# A nanobody against YlxQ, swap by swap

The starting design was a 123-residue nanobody modelled against a largely helical surface of YlxQ, a putative ribosomal protein from Clostridia. All structures and changes in binding described here were computed, not measured.

Target sequence: MNDVYNLLGLAYRAGKVAWGYQAVMAALKRRKVFLLLMAGDSSPRLKRKLLTTCREYAIEGIVYGDKVTMGAALGKPPCAVVGVTDANLARLIRQHVREVGA

Starting nanobody: AVQLQASGGGFVQPGGSLRLSCAASGFISNIALMGWFRQAPGKEREFVSAIFWRSGSTYYADSVKGRFTISRDNSKNTVYLQMNSLRAEDTATYYCAAYDPGRSEDHPSPLYWGQGTQVTVSS

Predicted starting complex, target first:
Amino acid sequence: MNDVYNLLGLAYRAGKVAWGYQAVMAALKRRKVFLLLMAGDSSPRLKRKLLTTCREYAIEGIVYGDKVTMGAALGKPPCAVVGVTDANLARLIRQHVREVGA
Amino acid sequence: AVQLQASGGGFVQPGGSLRLSCAASGFISNIALMGWFRQAPGKEREFVSAIFWRSGSTYYADSVKGRFTISRDNSKNTVYLQMNSLRAEDTATYYCAAYDPGRSEDHPSPLYWGQGTQVTVSS
Repeated sequence: MNDVYNLLGLAYRAGKVAWGYQAVMAALKRRKVFLLLMAGDSSPRLKRKLLTTCREYAIEGIVYGDKVTMGAALGKPPCAVVGVTDANLARLIRQHVREVGA
Repeated sequence: AVQLQASGGGFVQPGGSLRLSCAASGFISNIALMGWFRQAPGKEREFVSAIFWRSGSTYYADSVKGRFTISRDNSKNTVYLQMNSLRAEDTATYYCAAYDPGRSEDHPSPLYWGQGTQVTVSS
């Protein structure tokens, strides 16, 4: 499992990840999300909707990996979207995605 | 199971240094990374630093980058946080943590936490 997903797993176990669409939307409304990560094999309609939502909340949304691997990183079923709720972990995940070229 | 023993906290003047230690015992062969979080009164616990066991890669919160250095000694199963140029805003309880990605399904908290060690930076 690569370093992006290991950082995500750490963040999840530290209580710093909202998992799944409903939890992500709830965390966004409370202004607690600093990065939204979307699985690459999510539907184009869902990705477009989530990217629009990210612009509305002034947060970054990144398309990375796939549903199966993202779910596995958290010990969960396949997952289309997660939200990182710690600013420093969000920055580190974002930087690492850019460096490894997703 | 994994037990983590954190130590090395104390009182220090601004600009001073401290070195935190986190000794791991128990079944540690599957740990993917270890790191440090901190919690100041009235604030949520926040990420400070982590080191990946396989790659040796290190990560730092923006507020501590350049001042703190995380390292490990595999012969002692110990992770260190060298904290230099300490500031009043570094005052917090520091918690070490160990992450095992393969142990999540049957238990609610596969992230292992040590007891906190207090760091106080004051004139």

Residues are numbered sequentially along each chain, without an antibody numbering scheme.

The binder used its framework as well as its three variable loops, the CDRs. Its Leu33, Phe37, Tyr99 and Leu111 gathered around target Leu10, while Tyr99, Pro110 and Leu111 of CDR3 lay against target Arg13. Framework Phe47 rested on target Leu89 and Leu92, and framework Glu44 formed salt bridges with target Lys16 and Lys32.

## Round 1: P110Y and L111W

With P110Y and L111W, predicted affinity was far lower than that of the starting design. Both original CDR3 residues had touched target Arg13, and Leu111 also reached target Leu10 and Ala14. The variant could not be placed reliably, so its contacts are unknown. Two large aromatic rings may have crowded this patch, but neither can be blamed alone. Both swaps were dropped.

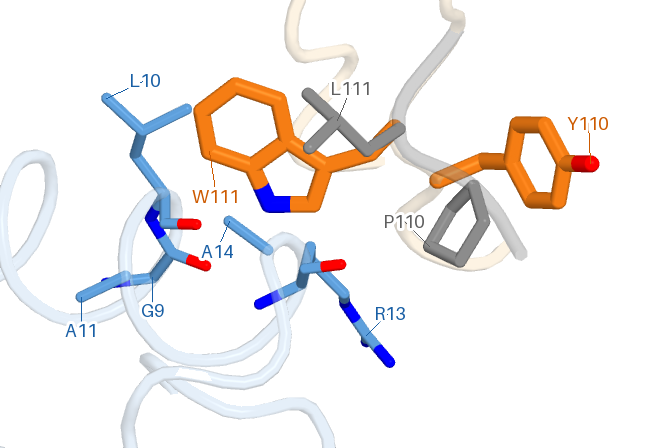
L111W and P110Y, laid onto the earlier pose near target Leu10, Arg13 and Ala14, with old side chains gray, new ones orange and target residues blue. Here and below, any dashes link polar atoms that lie close in one sampled model; the discussion ignores those that don't recur across predictions.

## Round 2: S104G

With S104G, the binder was predicted to hold the target about as tightly as before. Neither serine nor glycine made a lasting contact from this CDR3 position, so removing the hydroxyl presumably cost the interface little. The starting design stayed in place.

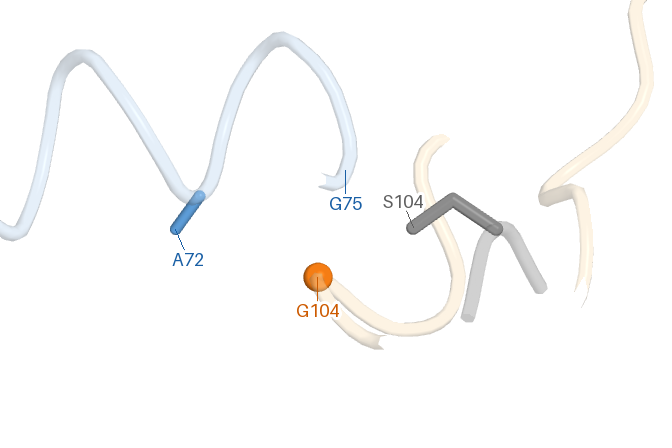
S104G near target Ala72 and Gly75, with the old binder laid onto the new pose.

## Round 3: S104H

Carrying S104H, the binder was expected to bind much like the starting design. Histidine, though larger than serine, found no steady partner on the target either. Similar results from a smaller and a larger residue suggest that this position contributed little, and Ser104 was kept.

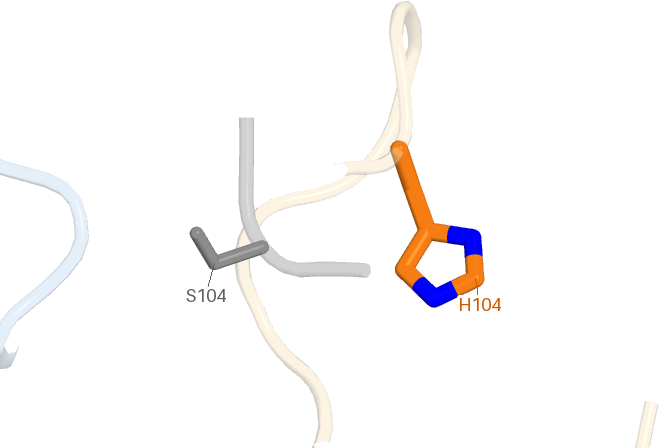
S104H, with the old binder laid onto the new pose and no target residue close enough to draw.

## Round 4: L33I and S109P

L33I and S109P together made the nanobody a far tighter binder in the prediction. In CDR1, Ile33 touched target Asn6 and Leu10 just as leucine had. In CDR3, Ser109 had lacked a steady contact, whereas Pro109 formed a hydrogen bond through its backbone to target Arg13. Elsewhere, binder Tyr99 left target Arg13, and binder Leu111 left target Leu10.

Proline restricts the backbone and may have steadied the loop, while isoleucine may have fitted its site better. Their effects were not separated, and both entered the best design so far.

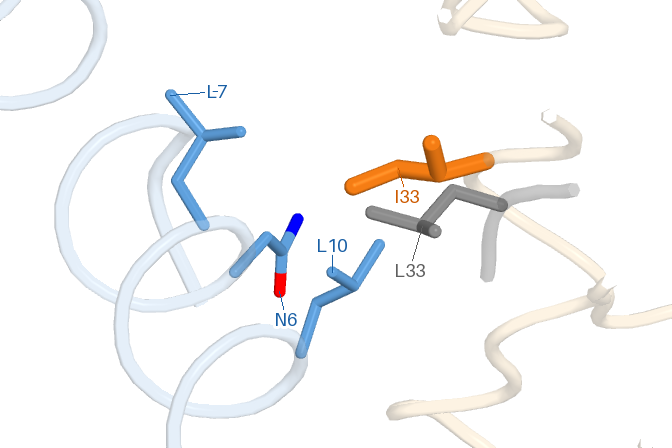
L33I beside target Asn6, Leu7 and Leu10.

## Round 5: L111V

Introduced into the best design so far, L111V produced a large loss in computed binding. Leucine had lain against target Arg13 and Ala14, while valine touched Leu10 and Arg13 but missed Ala14. A shorter side chain that branches close to the backbone probably covered this patch less well. Leu111 stayed.

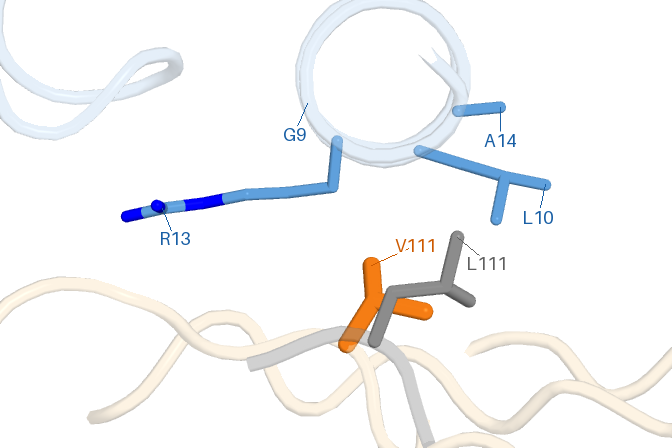
L111V among target Gly9, Leu10, Arg13 and Ala14.

## Round 6: R54K, T58A and Y99D

The modelled affinity of the R54K, T58A and Y99D variant was higher than that of the best design so far. CDR2 positions 54 and 58 had no steady target contact before or after. Binder Tyr99 had rested on target Asn6, Gly9 and Leu10, whereas Asp99 lay against target Arg13 and formed a salt bridge with it.

The pose shifted too. Binder Phe47 gained contact with target Leu10 and backbone hydrogen bonds to Asp86 and Asn88, while the losses included the bridge from binder Glu44 to target Lys16. Pairing a negative carboxylate with the positive arginine is a plausible source of the gain, although this round did not isolate it. All three swaps were carried forward.

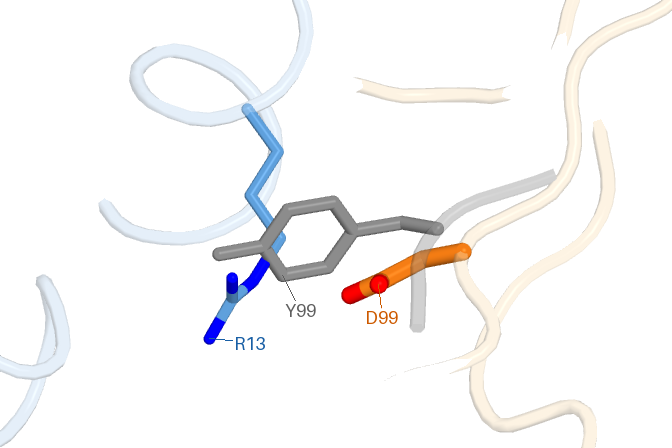
Y99D and target Arg13, with the old binder laid onto the new pose.

## Round 7: L111Y

With L111Y, the binder was predicted to hold the target far less tightly. Leu111 had been touching target Arg13 and Ala14, and by now shared a backbone-to-backbone hydrogen bond with Arg13. Tyrosine kept no steady contact, and the pose moved, taking binder Phe47 off target Leu10. The rigid ring was probably too bulky for the site, and the swap was discarded.

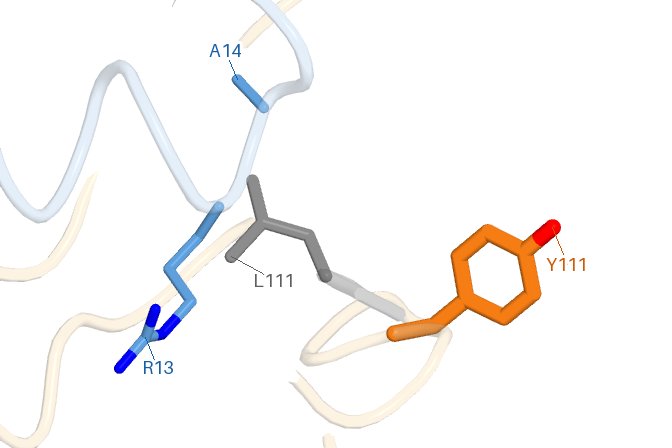
L111Y beside target Arg13 and Ala14.

## Round 8: L111M

Carrying L111M, the nanobody was computed to bind better than the best design so far. Methionine kept leucine's backbone hydrogen bond with target Arg13 and its packing against Arg13 and Ala14, so the contacts alone do not explain the gain. A flexible, unbranched chain may have settled more comfortably on the same surface. Met111 was carried forward.

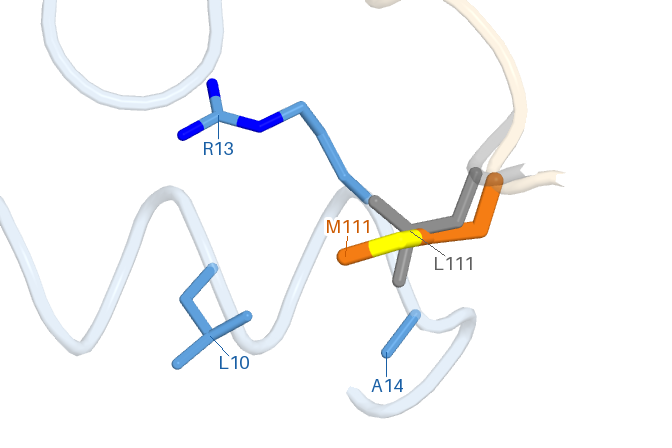
L111M near target Leu10, Arg13 and Ala14.

## Round 9: F52Y

F52Y made the nanobody a far looser binder in the model. Phe52 of CDR2 had leaned on target Asn6, and tyrosine kept that contact while adding a hydrogen bond to the Asn6 backbone. These contacts do not account for the loss. One possibility is that the new bond failed to repay the cost of stripping water from the hydroxyl. Phe52 was retained.

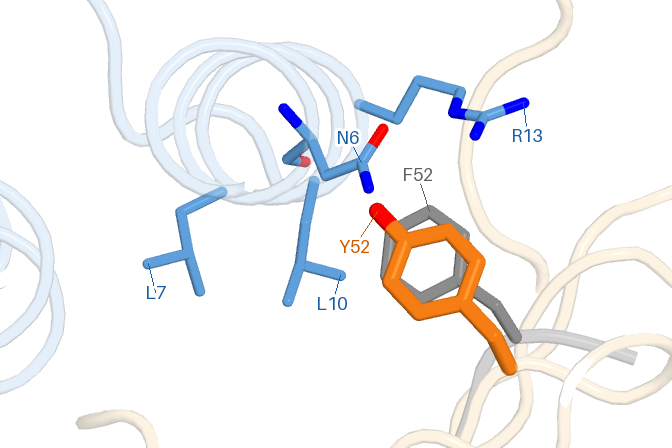
F52Y with target Asn6, Leu7, Leu10 and Arg13.

## Round 10: D99F and H107R

Added to the best design so far, D99F and H107R produced a loss in predicted binding. Phe99 spread over target Asn6, Gly9, Leu10 and Arg13, but could not keep aspartate's salt bridge. Binder His107 had only grazed target Gly75 and Lys76, and arginine grazed Gly75 alone.

The pose shifted, and binder Phe47 lost its backbone hydrogen bonds to target Asp86 and Asn88. Broader packing apparently did not make up for the missing polar interactions, though H107R may have contributed. Neither swap was kept.

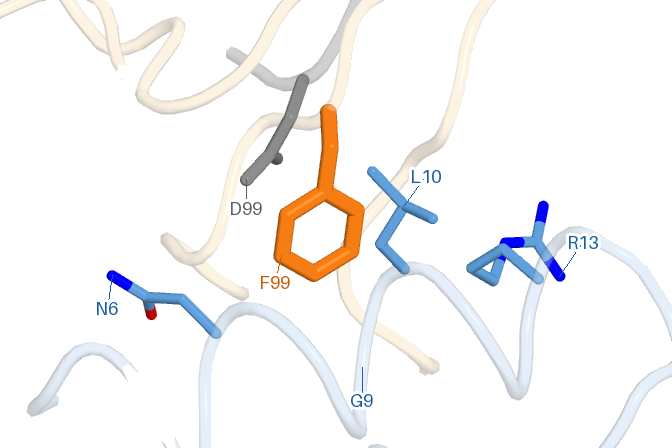
D99F near target Asn6, Gly9, Leu10 and Arg13, with the old binder laid onto the new pose.

## Round 11: I33L, F52Y and P108T

The computed affinity of the I33L, F52Y and P108T variant was lower than that of the best design so far. Leu33 touched target Leu10 as isoleucine had. Tyr52 traded packing against target Asn6 for a hydrogen bond to its backbone, and Thr108 gave up proline's contact with target Arg13. The setback was milder than with F52Y alone, which the contacts leave unexplained. All three were dropped.

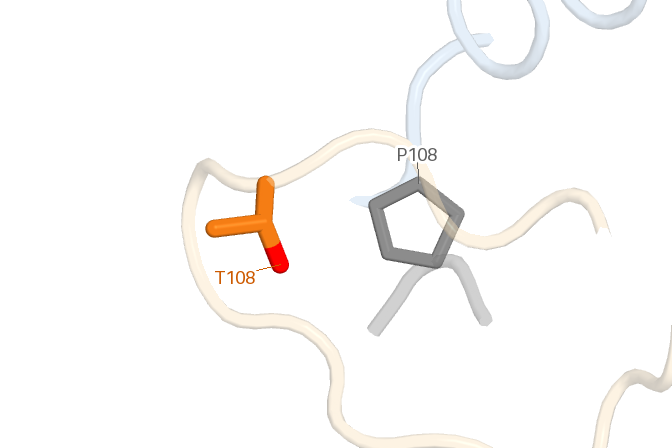
P108T, with the old binder laid onto the new pose and no target residue near enough to show.

## Round 12: E105R, H107Y and M111L

With E105R, H107Y and M111L, the binder was expected to grip the target less tightly. Position 105 made no steady contact in either form, and Tyr107 settled against target Gly75, which histidine had only brushed. Leu111 touched target Leu10, Arg13 and Ala14 but lacked the backbone hydrogen bond that Met111 had made to Arg13. The result agreed with the earlier preference for methionine without isolating it, and none of the swaps was kept.

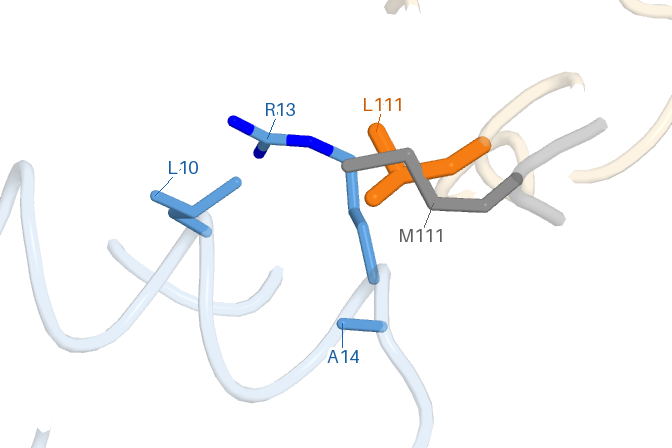
M111L beside target Leu10, Arg13 and Ala14.

## Round 13: F52V and P109M

Carrying F52V and P109M, the nanobody was predicted to bind far worse than the best design so far. Where Phe52 had rested on target Asn6, valine merely skimmed Asp3 and Asn6. Met109 lay against target Arg13, which proline by then touched only lightly, and the pose shifted. Losing the aromatic surface, loosening the loop, or both could have been responsible. The pair was discarded.

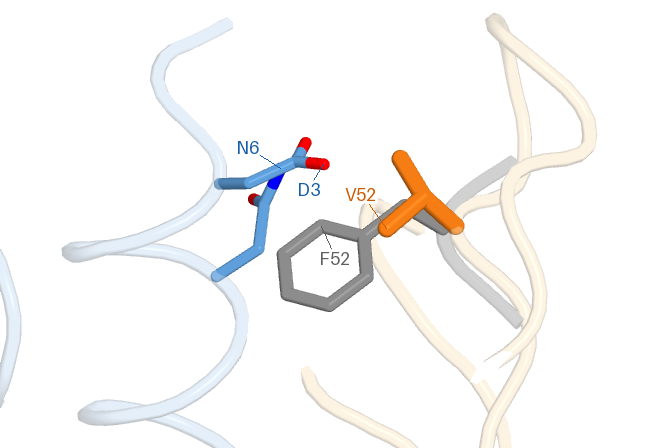
F52V near target Asp3 and Asn6, with the old binder laid onto the new pose.

## Round 14: D99E

D99E made the nanobody a looser binder in the prediction. Like aspartate, glutamate touched target Arg13 and formed a salt bridge with it. Elsewhere, binder Tyr59 lost its hydrogen bond to target Asn6, and binder Asp62 gained a salt bridge to target Arg91. Since the charge was unchanged, the extra methylene group probably made for a poorer fit. Asp99 stayed.

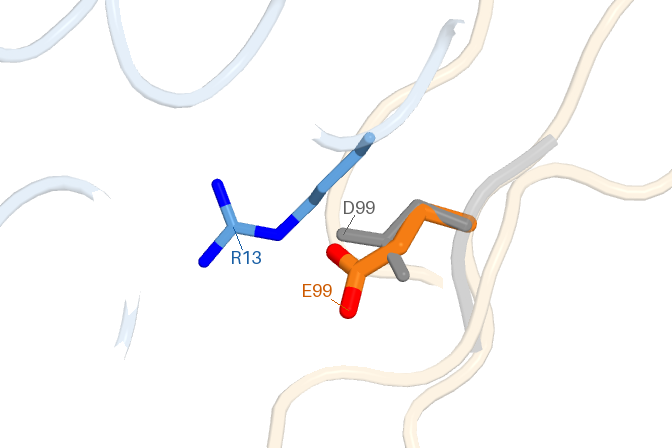
D99E beside target Arg13.

## Round 15: Y59P and P108A

Introduced together, Y59P and P108A produced a loss in modelled binding. Tyr59 of CDR2 had hydrogen-bonded to target Asp3 and Asn6 and lain against Asp3 and Leu7, and proline kept only the Leu7 contact. Ala108 lost the contact that Pro108 had made with target Arg13. Each swap removed interactions, so either could have mattered. Neither was retained.

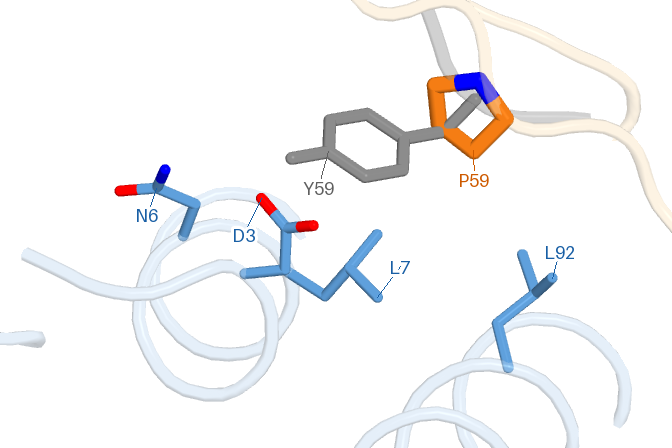
Y59P with target Asp3, Asn6, Leu7 and Leu92.

## Round 16: A50P

The predicted affinity of the A50P variant was far lower than that of the best design so far. Both alanine and proline touched target Leu10, but nearby binder Phe47 lost its backbone hydrogen bonds to target Asp86 and Asn88. Proline lacks an amide hydrogen and often fits poorly in a strand, so it may have distorted this part of the binder. Ala50 was kept.

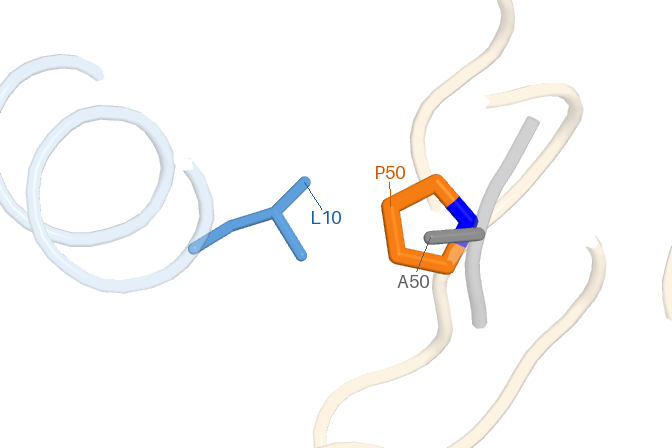
A50P next to target Leu10.

## Round 17: D99V

With D99V, the binder was computed to hold the target far less tightly. Valine touched target Leu10 and abandoned Arg13, aspartate's salt-bridge partner. The pose moved, and binder Ile33 came off target Leu10. Valine is close to aspartate in size, which points to the lost charge or the branched shape as the likely cause. The swap was dropped.

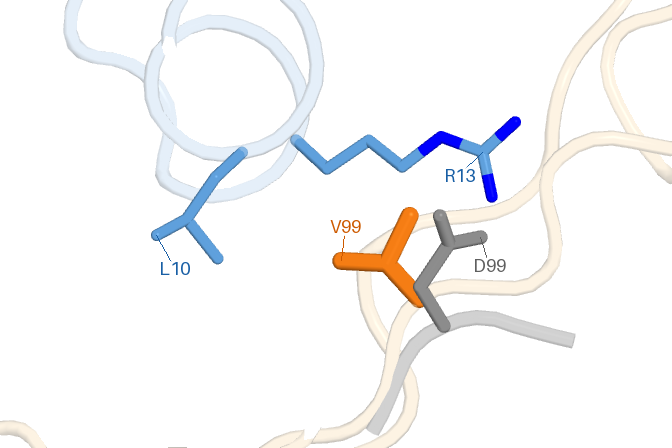
D99V near target Leu10 and Arg13, with the old binder laid onto the new pose.

## Round 18: D99I

Carrying D99I, the nanobody was expected to bind far worse than the best design so far. Isoleucine reached target Leu10 and Arg13 but offered no charge to replace aspartate's. Binder Met111 also lost its backbone hydrogen bond with Arg13. Simply touching the arginine was apparently no substitute for pairing with it, and Asp99 remained.

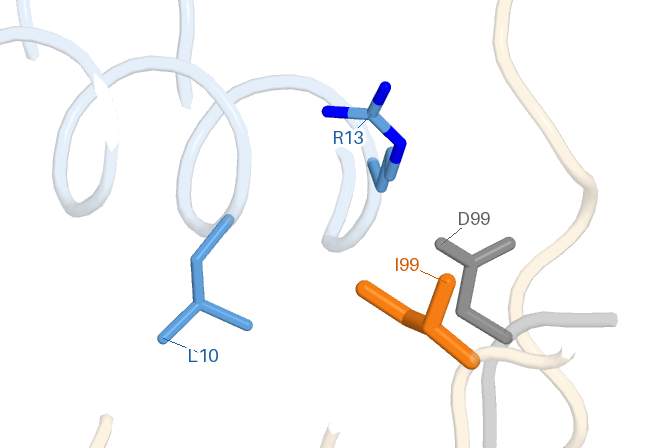
D99I beside target Leu10 and Arg13.

## The final design and what the target wants

The best design overall came from round 8 and carried L33I, R54K, T58A, Y99D, S109P and L111M. It was predicted to bind far better than the start, and its interface was modelled with confidence.

Final nanobody: AVQLQASGGGFVQPGGSLRLSCAASGFISNIAIMGWFRQAPGKEREFVSAIFWKSGSAYYADSVKGRFTISRDNSKNTVYLQMNSLRAEDTATYYCAADDPGRSEDHPPPMYWGQGTQVTVSS

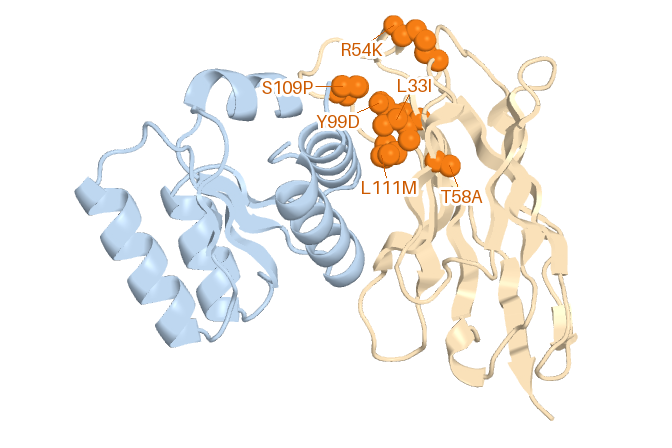
The whole final complex, with the target pale blue, the binder pale orange and side chains that differ from the start as orange spheres.

The predictions favor a binder that fits CDR3 closely around target Arg13. At binder position 99 they favor short, negatively charged aspartate over longer glutamate or a hydrophobic residue. At 111 they favor flexible methionine across target Arg13 and Ala14, with leucine next and valine or tyrosine far behind. Prolines at 108 and 109 belonged to the best design, though both were tested only alongside other swaps.

Around target Leu10, the favored arrangement is a nonpolar cluster of binder Ile33, Phe47 and Ala50, with the Phe47 backbone bonded to target Asp86 and Asn88. Near target Asp3 and Asn6, it is a plain aromatic ring at binder position 52 and a hydrogen-bonding tyrosine at 59. Framework Phe37, Glu44, Arg45, Asp62 and Trp113 also met the target but were never varied, while position 104 made little difference.

The predictions argue against proline at 50, tyrosine at 52, valine or isoleucine at 99, and bulky rings at 111. They also caution against judging a swap by its new contacts alone, since several variants gained a bond or extra packing and still lost predicted affinity.